The target was a bacterial glutamine amidotransferase domain-containing protein, or possibly one domain of it. The site was built mostly from loops, with a strand and parts of helices alongside, and it mixed aromatic and aliphatic surface with several acidic side chains.

Target sequence: METKKTIAIINDPQVTLGSIQPNDIDQIFAWEIDWKSLSPKDNYIVLGGHMGAYDTEEFPYLTSEKKWLRKVIPLGTKILGICLGAQLIADAMGGKAYLSDEIEFGFKKLEFHNNYDFLSKFENLSVFVWHRDTFTLPPDAELIATSEFPQIFKLFNTFALQFHPEITKELFDIWYNNDISKKELSKFNISQVRTHLANNEELIANGMNKLYEDWKNLKL

The binder was a nanobody of 121 residues, starting from this sequence: QVQLVESGGGLVQAGGSLRLSCAASGFDYLAPSMGWYRQAPGKQRELVAAIAWYGKTEYADFVKGRFTISRGNAKNTVYLQMNSLSVEDTAVYYCATGSGRSFGLDDMDYWGQGTQVTVSS

In silico complex, binder last:
Amino acid sequence: METKKTIAIINDPQVTLGSIQPNDIDQIFAWEIDWKSLSPKDNYIVLGGHMGAYDTEEFPYLTSEKKWLRKVIPLGTKILGICLGAQLIADAMGGKAYLSDEIEFGFKKLEFHNNYDFLSKFENLSVFVWHRDTFTLPPDAELIATSEFPQIFKLFNTFALQFHPEITKELFDIWYNNDISKKELSKFNISQVRTHLANNEELIANGMNKLYEDWKNLKL
Amino acid sequence: QVQLVESGGGLVQAGGSLRLSCAASGFDYLAPSMGWYRQAPGKQRELVAAIAWYGKTEYADFVKGRFTISRGNAKNTVYLQMNSLSVEDTAVYYCATGSGRSFGLDDMDYWGQGTQVTVSS
Repeated sequence: METKKTIAIINDPQVTLGSIQPNDIDQIFAWEIDWKSLSPKDNYIVLGGHMGAYDTEEFPYLTSEKKWLRKVIPLGTKILGICLGAQLIADAMGGKAYLSDEIEFGFKKLEFHNNYDFLSKFENLSVFVWHRDTFTLPPDAELIATSEFPQIFKLFNTFALQFHPEITKELFDIWYNNDISKKELSKFNISQVRTHLANNEELIANGMNKLYEDWKNLKL
Repeated sequence: QVQLVESGGGLVQAGGSLRLSCAASGFDYLAPSMGWYRQAPGKQRELVAAIAWYGKTEYADFVKGRFTISRGNAKNTVYLQMNSLSVEDTAVYYCATGSGRSFGLDDMDYWGQGTQVTVSS
């Protein structure tokens, strides 16, 4: 009897599961992991981080992670990538992660080009984006949704989300509360974003947990 | 509530050694960076040594191999072993945590109250 589990790969200690609450998700740290021990038959969530997917000299574990992604994605491993996780997937699979000239920040409505039932709630909901890095699509990837940048793509049994469906007010405050972040976002209305997070906390959390459950149960 | 608690400061003769300790609590994640910073009277606060979650370290040039930063086995604990101390090392030493984007003062989220190190000639 084979037990299928969901494993969250943490790339940055400040970028965690956020609003994802199911207790069936094991957490592992990309900087400590034995990649050979990971079964391609398990489900994976690849979480974000402040680094670029290309920052492999400073963060050598990103090289190992991209090597692992290159191996398991074509095997049909079920993966959900978020923010840096999406960029790592794109970079690993023949796209290119790169630093954009512009930062995208705030709540944005996405333009959908294809429909997937487990993503359908985001067709009419503004999603939280905070990124300067973006990516070109890998060969054969299906572009599902965009803002001014690619936001959702599919490749094999992998879905990649550039936005942050897992965001909470607490997680945002952790990410924002330093001088580098404050300078980066100086032209944006932070109070408005905080108010939106506070007023929509339950809706955002319910959306993420529905996303997780539907994704986990996908027959691929 | 976040708290950083330093210990191990004090008075020591030139050429002597001290070991500083810091424990951070009050948050539910691994601190991405922890470090030691110092401020002498009339001077700006400056990096002494810092360490990232993935093991990278950085030392100020004035350390010249005399100090060693390390992580403890307990979560969010850092040590600074200070050897061959000189009068120029007299300062208040602060523990800090940051996001790991840099080791500069502008990336530090939380600070301890500081511990006095006094090196007598």

Every structure and every statement about binding here came from computation, not experiment. Numbering runs sequentially along each chain rather than by an antibody scheme.

In the starting model, the binder's CDR1 lay against target P13, Q14 and I174. CDR2 covered an aromatic patch formed by target W31, H50, F59 and Y61, with E58 at its edge, while CDR3 reached target H50, D179 and I180. Each variant was made from the best design so far and compared with it.

The first substitution was W53F in CDR2. The tryptophan had rested against target P13, W31, H50, M51 and F59 and hydrogen-bonded to Y61. Predicted binding was essentially unchanged, and the tryptophan stayed. Phenylalanine still touched target P13, W31 and Y61, though without the hydrogen bond, which suggested that a smaller aromatic ring could do most of the work.

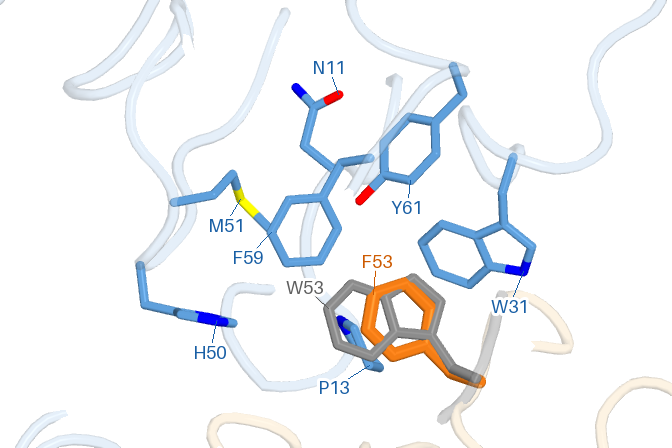
W53F, with the old side chain in gray, the new one in orange, and target residues including P13, W31, H50, F59 and Y61 in blue. Each close-up shows one of several predicted models, with close polar atoms joined by dashes; the description keeps to bonds found in a majority of the models.

Also in CDR2, K56N replaced a lysine that formed a salt bridge with target E58. This was predicted to diminish binding and was dropped. The variant could not be placed reliably on the target, so there were no new contacts to read, but a short, neutral amide would presumably lack both the reach and the charge to pair with the glutamate.

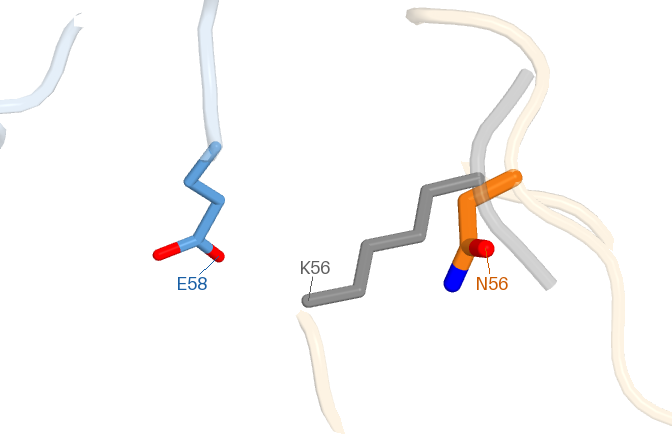
K56N beside target E58.

S99Y put an aromatic ring in CDR3, where the serine had only grazed target Q14, H50 and N178. The prediction was diminished binding, and the substitution was not kept. No dependable binding mode emerged. There was probably too little room for a tyrosine so close to the target's loops.

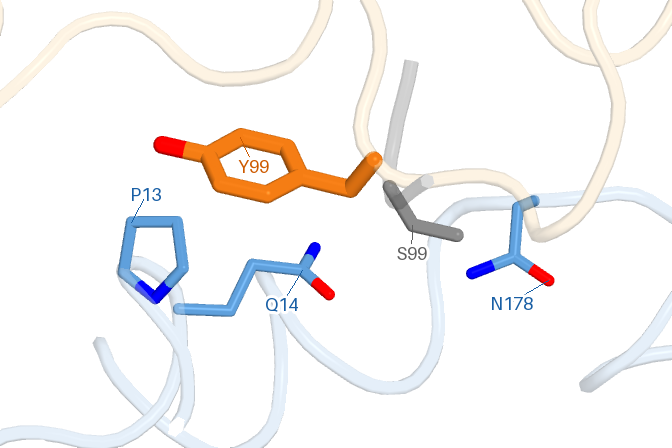
S99Y with target P13, Q14 and N178.

The next variant combined L30I in CDR1 with S99N and R101Y in CDR3. The leucine had brushed target P13 and W31, the serine had its light contacts with Q14, H50 and N178, and the arginine had lain against H50 and I180. Together the substitutions were predicted to boost binding, and all three were carried forward.

Binder I30 now sat against target P13 and F29, while N99 only skimmed target Q14 and N178. Binder Y101 leaned on target D12 and H50 and hydrogen-bonded to D12 and Q14. Closer hydrophobic contact at position 30 and new polar bonds at 101 were both plausible contributors, but this variant could not separate them.

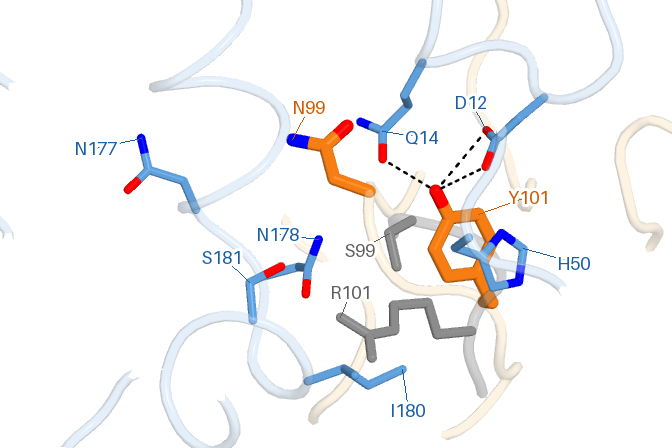
R101Y and S99N among target residues including D12, Q14, H50, N178 and I180.

Back in CDR2, Y54E exchanged a tyrosine for glutamate. The tyrosine had nestled among target W31, E58, F59 and Y61, with a hydrogen bond to E58. Binding was predicted to diminish sharply, so the tyrosine remained. The modelled complex was too uncertain to interpret. Removing a ring from an aromatic cluster was the likely cost, perhaps compounded by putting a negative charge near target E58.

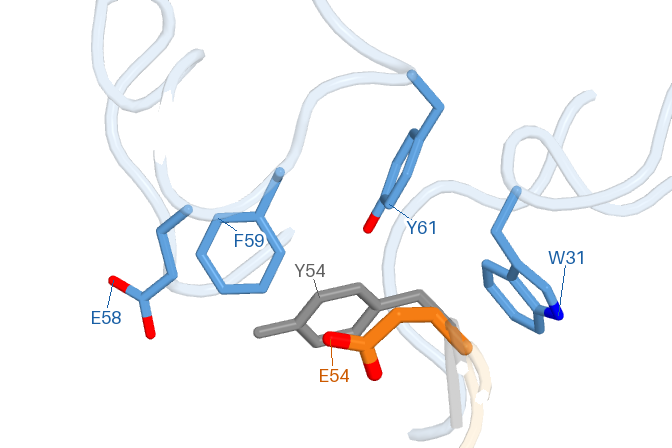
Y54E with target W31, E58, F59 and Y61.

P32I, Y54F and Y101M then altered all three CDRs at once. The proline had contacted target P13 and Q14, and binder Y54 had occupied the aromatic patch while bonding to E58. Binder Y101 had touched target H50 and bonded to D12 and Q14. The combination was predicted to diminish binding greatly and was set aside, with no trustworthy placement to inspect. It removed both tyrosine hydroxyls, one ring and the proline's backbone constraint, and any of these might have mattered.

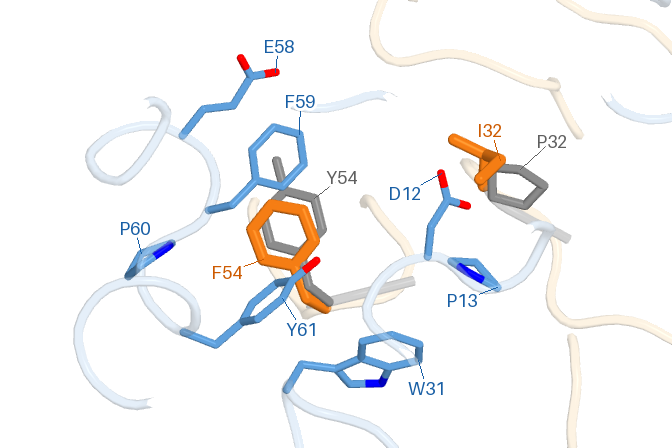
Y54F and P32I near target residues including P13, W31, E58, F59 and Y61.

Y101F removed only the hydroxyl from the CDR3 tyrosine that lay against target D12 and H50 and hydrogen-bonded to D12 and Q14. That was enough to diminish predicted binding severely, and the tyrosine was retained. The variant had no well-defined position on the target. Because phenylalanine preserved the ring, the result implicated the hydroxyl, which can both donate and accept hydrogen bonds and so suits a neighbouring carboxylate and amide.

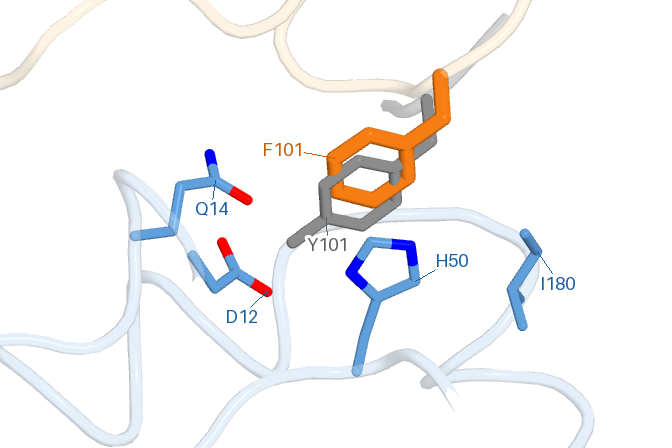
Y101F with target D12, Q14, H50 and I180.

With Y54D, aspartate took the place of the tyrosine that contacted target W31, E58, F59 and Y61. Predicted binding was much diminished, and the best design so far stood. No reliable structure resulted. Like glutamate, aspartate offered no ring to the aromatic patch and brought an acid toward an acid, so the same explanation probably applied.

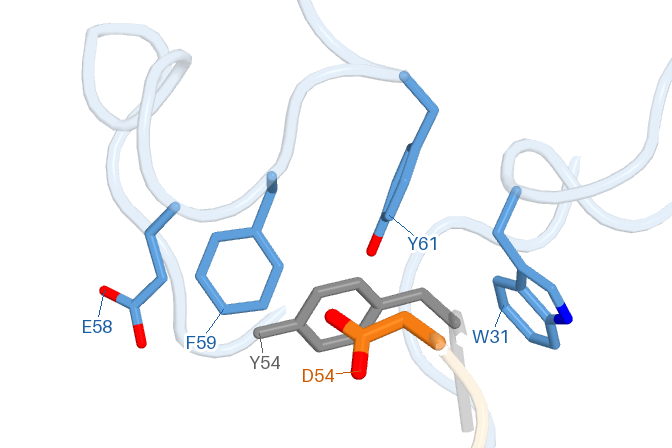
Y54D with target W31, E58, F59 and Y61.

K56Y swapped the lysine paired with target E58 for a tyrosine. This was predicted to diminish binding by a wide margin, and the lysine stayed. Although the new contacts could not be established, both a small and a large neutral residue had now fared worse here, pointing to the positive charge as the useful feature.

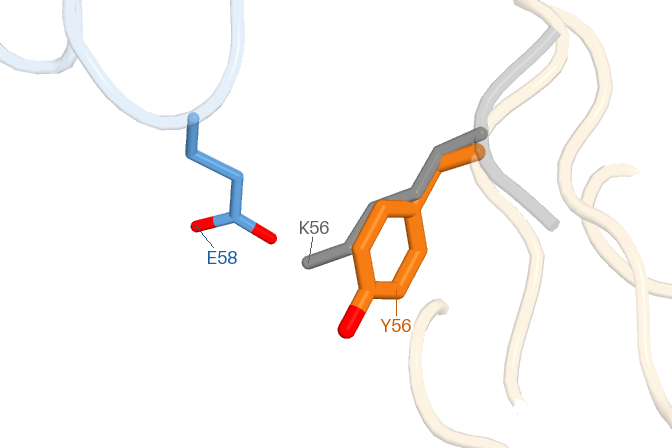
K56Y beside target E58.

Another variant brought together I30W, K56N and Y101K. The isoleucine had touched target P13 and F29, the lysine had paired with E58, and the tyrosine had engaged D12, Q14 and H50. The set was predicted to diminish binding heavily and was discarded. It gave no credible arrangement of the complex. K56N had already been unfavourable alone, as had losing the hydroxyl at 101, so little could be concluded about tryptophan at 30.

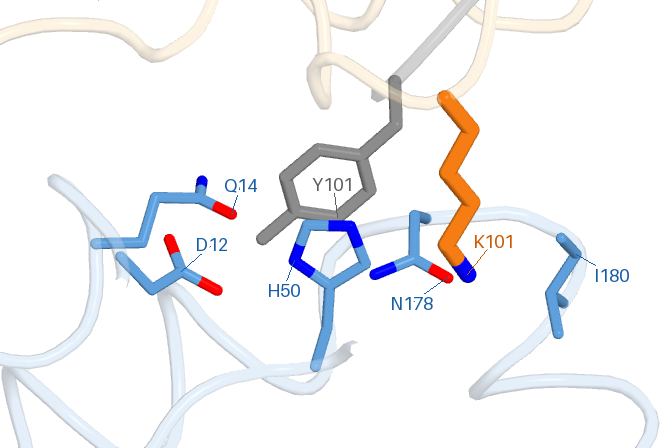
Y101K with target D12, Q14, H50, N178 and I180.

N99S restored the original serine in place of an asparagine that made glancing contact with target Q14 and N178. Predicted binding held about level, and the asparagine was left in place. The serine hydrogen-bonded to target Q14 through backbone atoms. Either small polar residue seemed acceptable, which suggested that the earlier gain from three substitutions had come mainly from L30I, R101Y or both.

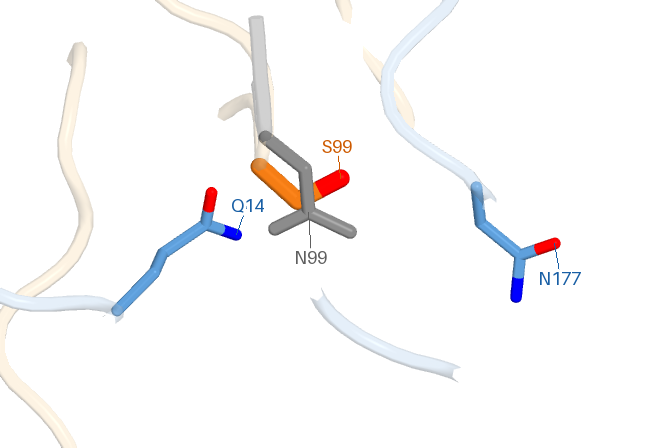
N99S with target Q14 and N177.

In CDR1, D28T changed an aspartate that had no persistent contact with the target. The substitution was predicted to boost binding and became part of the best design so far. The threonine just reached target E170, and elsewhere binder K56 settled against its salt-bridge partner, E58. So light a touch by the threonine was unlikely to explain much, and relief of repulsion between the old aspartate and target E170 seemed a better reading.

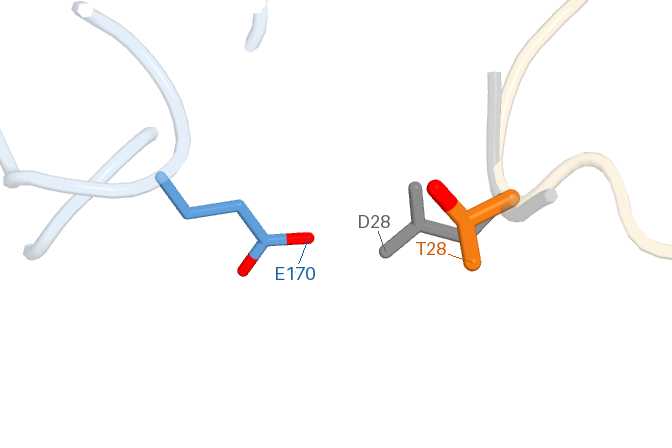
D28T beside target E170.

Y54K placed a positive charge where the tyrosine had met target W31, F59 and Y61 and hydrogen-bonded to E58. The prediction was steeply diminished binding, so the tyrosine was kept, and the variant could not be positioned with any certainty. Lysine might in principle have paired with target E58, yet it fared as poorly as the acids. The shared problem was therefore more likely the loss of the ring than the sign of the charge.

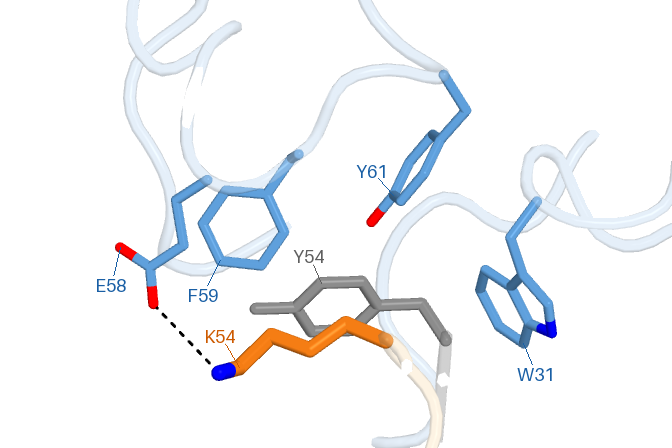
Y54K with target W31, E58, F59 and Y61.

G104D added a side chain at a CDR3 glycine that made no lasting contact with the target. A boost in binding was predicted, and the substitution was carried forward. The aspartate made no lasting contact either, but binder Y101 and S102 gained backbone hydrogen bonds to target D179, and the bond from binder W53 to target Y61, seen in the starting model, reappeared. Contacts at 104 itself did not explain the result. Replacing a flexible glycine may have steadied the loop in a useful shape.

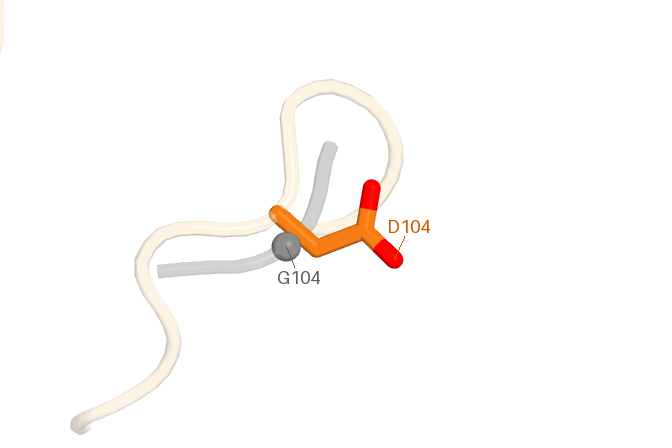
G104D, with no target residue close enough to be drawn.

Y29W, I30T and Y101V were made together. Binder Y29 had lain against target Q14 and I174, and I30 against target P13, F29 and W31. Binder Y101 by now touched target D12, Q14, H50, N178 and I180, with hydrogen bonds to D12 and Q14 and a backbone bond to D179. The variant was predicted to diminish binding drastically and was not adopted. Its placement was unresolved. Losing the tyrosine at 101 could have been sufficient, leaving the effects of the CDR1 substitutions unknown.

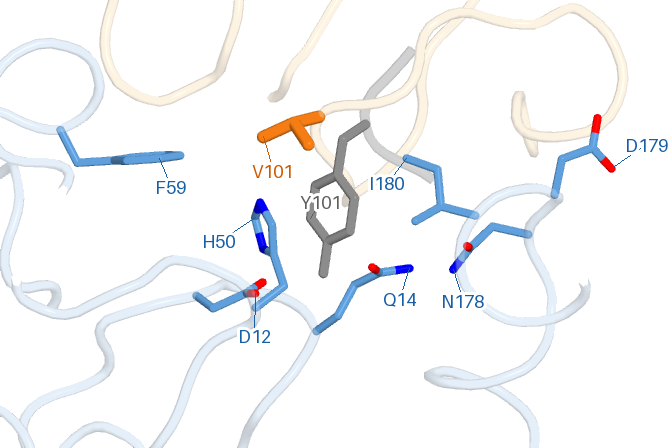
Y101V among target residues including D12, Q14, H50, N178, D179 and I180.

Y101L put an aliphatic side chain in place of that same tyrosine, with its bonds to target D12, Q14 and D179 and its contacts with H50, N178 and I180. It was predicted to diminish binding greatly, and the tyrosine stayed. Leucine lost those partners and rested on target F59 instead. The backbone bonds from binder N99 to target Q14 and from binder S102 to target D179 also disappeared, as did a close approach of like charges between binder D107 and target D179. Binder T28 gained a hydrogen bond to target E170, and binder W53 a backbone bond to target W31, but these did not compensate. The tyrosine appeared to hold much of CDR3 in register.

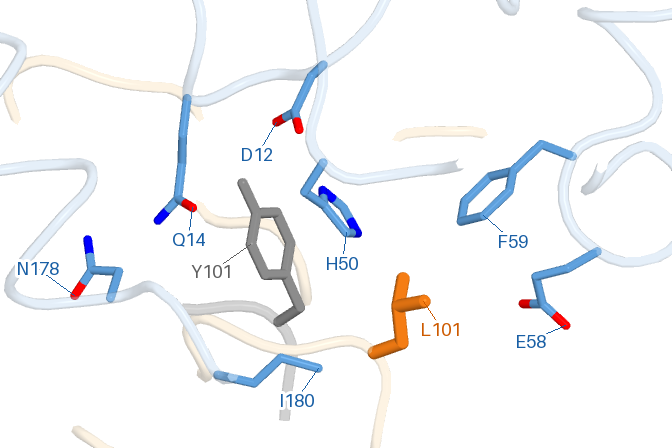
Y101L among target residues including D12, Q14, H50, F59, N178 and I180.

The best design overall carried D28T, L30I, S99N, R101Y and G104D. Together these were predicted to boost binding greatly over the start, although confidence in the modelled interface was only moderate.

Its sequence was: QVQLVESGGGLVQAGGSLRLSCAASGFTYIAPSMGWYRQAPGKQRELVAAIAWYGKTEYADFVKGRFTISRGNAKNTVYLQMNSLSVEDTAVYYCATGNGYSFDLDDMDYWGQGTQVTVSS

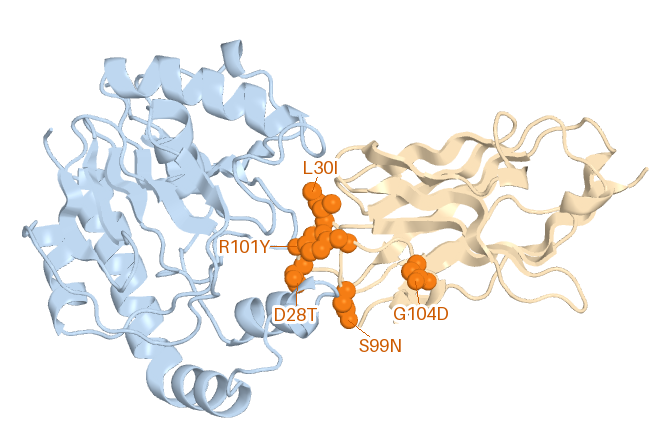
The whole final complex, with the target in pale blue, the binder in pale orange and the side chains that differ from the start as orange spheres.

The predictions favoured an interface carried by binder positions 54, 56 and 101. Position 101 called for tyrosine, with a ring to lie against target H50 and a hydroxyl to bond with D12 and Q14. Position 54 did best with tyrosine among target W31, F59 and Y61, and position 56 with lysine opposite target E58. Beside them, position 53 accepted either tryptophan or phenylalanine. Binder Y29, I30 and P32 covered the surface around target P13 and Q14, though none was varied alone. Around this core, the models preferred a small polar residue at 99, threonine over aspartate at 28, and aspartate over glycine at 104. The changes they argued against were a charged residue of either sign at 54, a neutral one at 56, a bulky ring at 99 and any loss of the tyrosine at 101, even of its hydroxyl alone.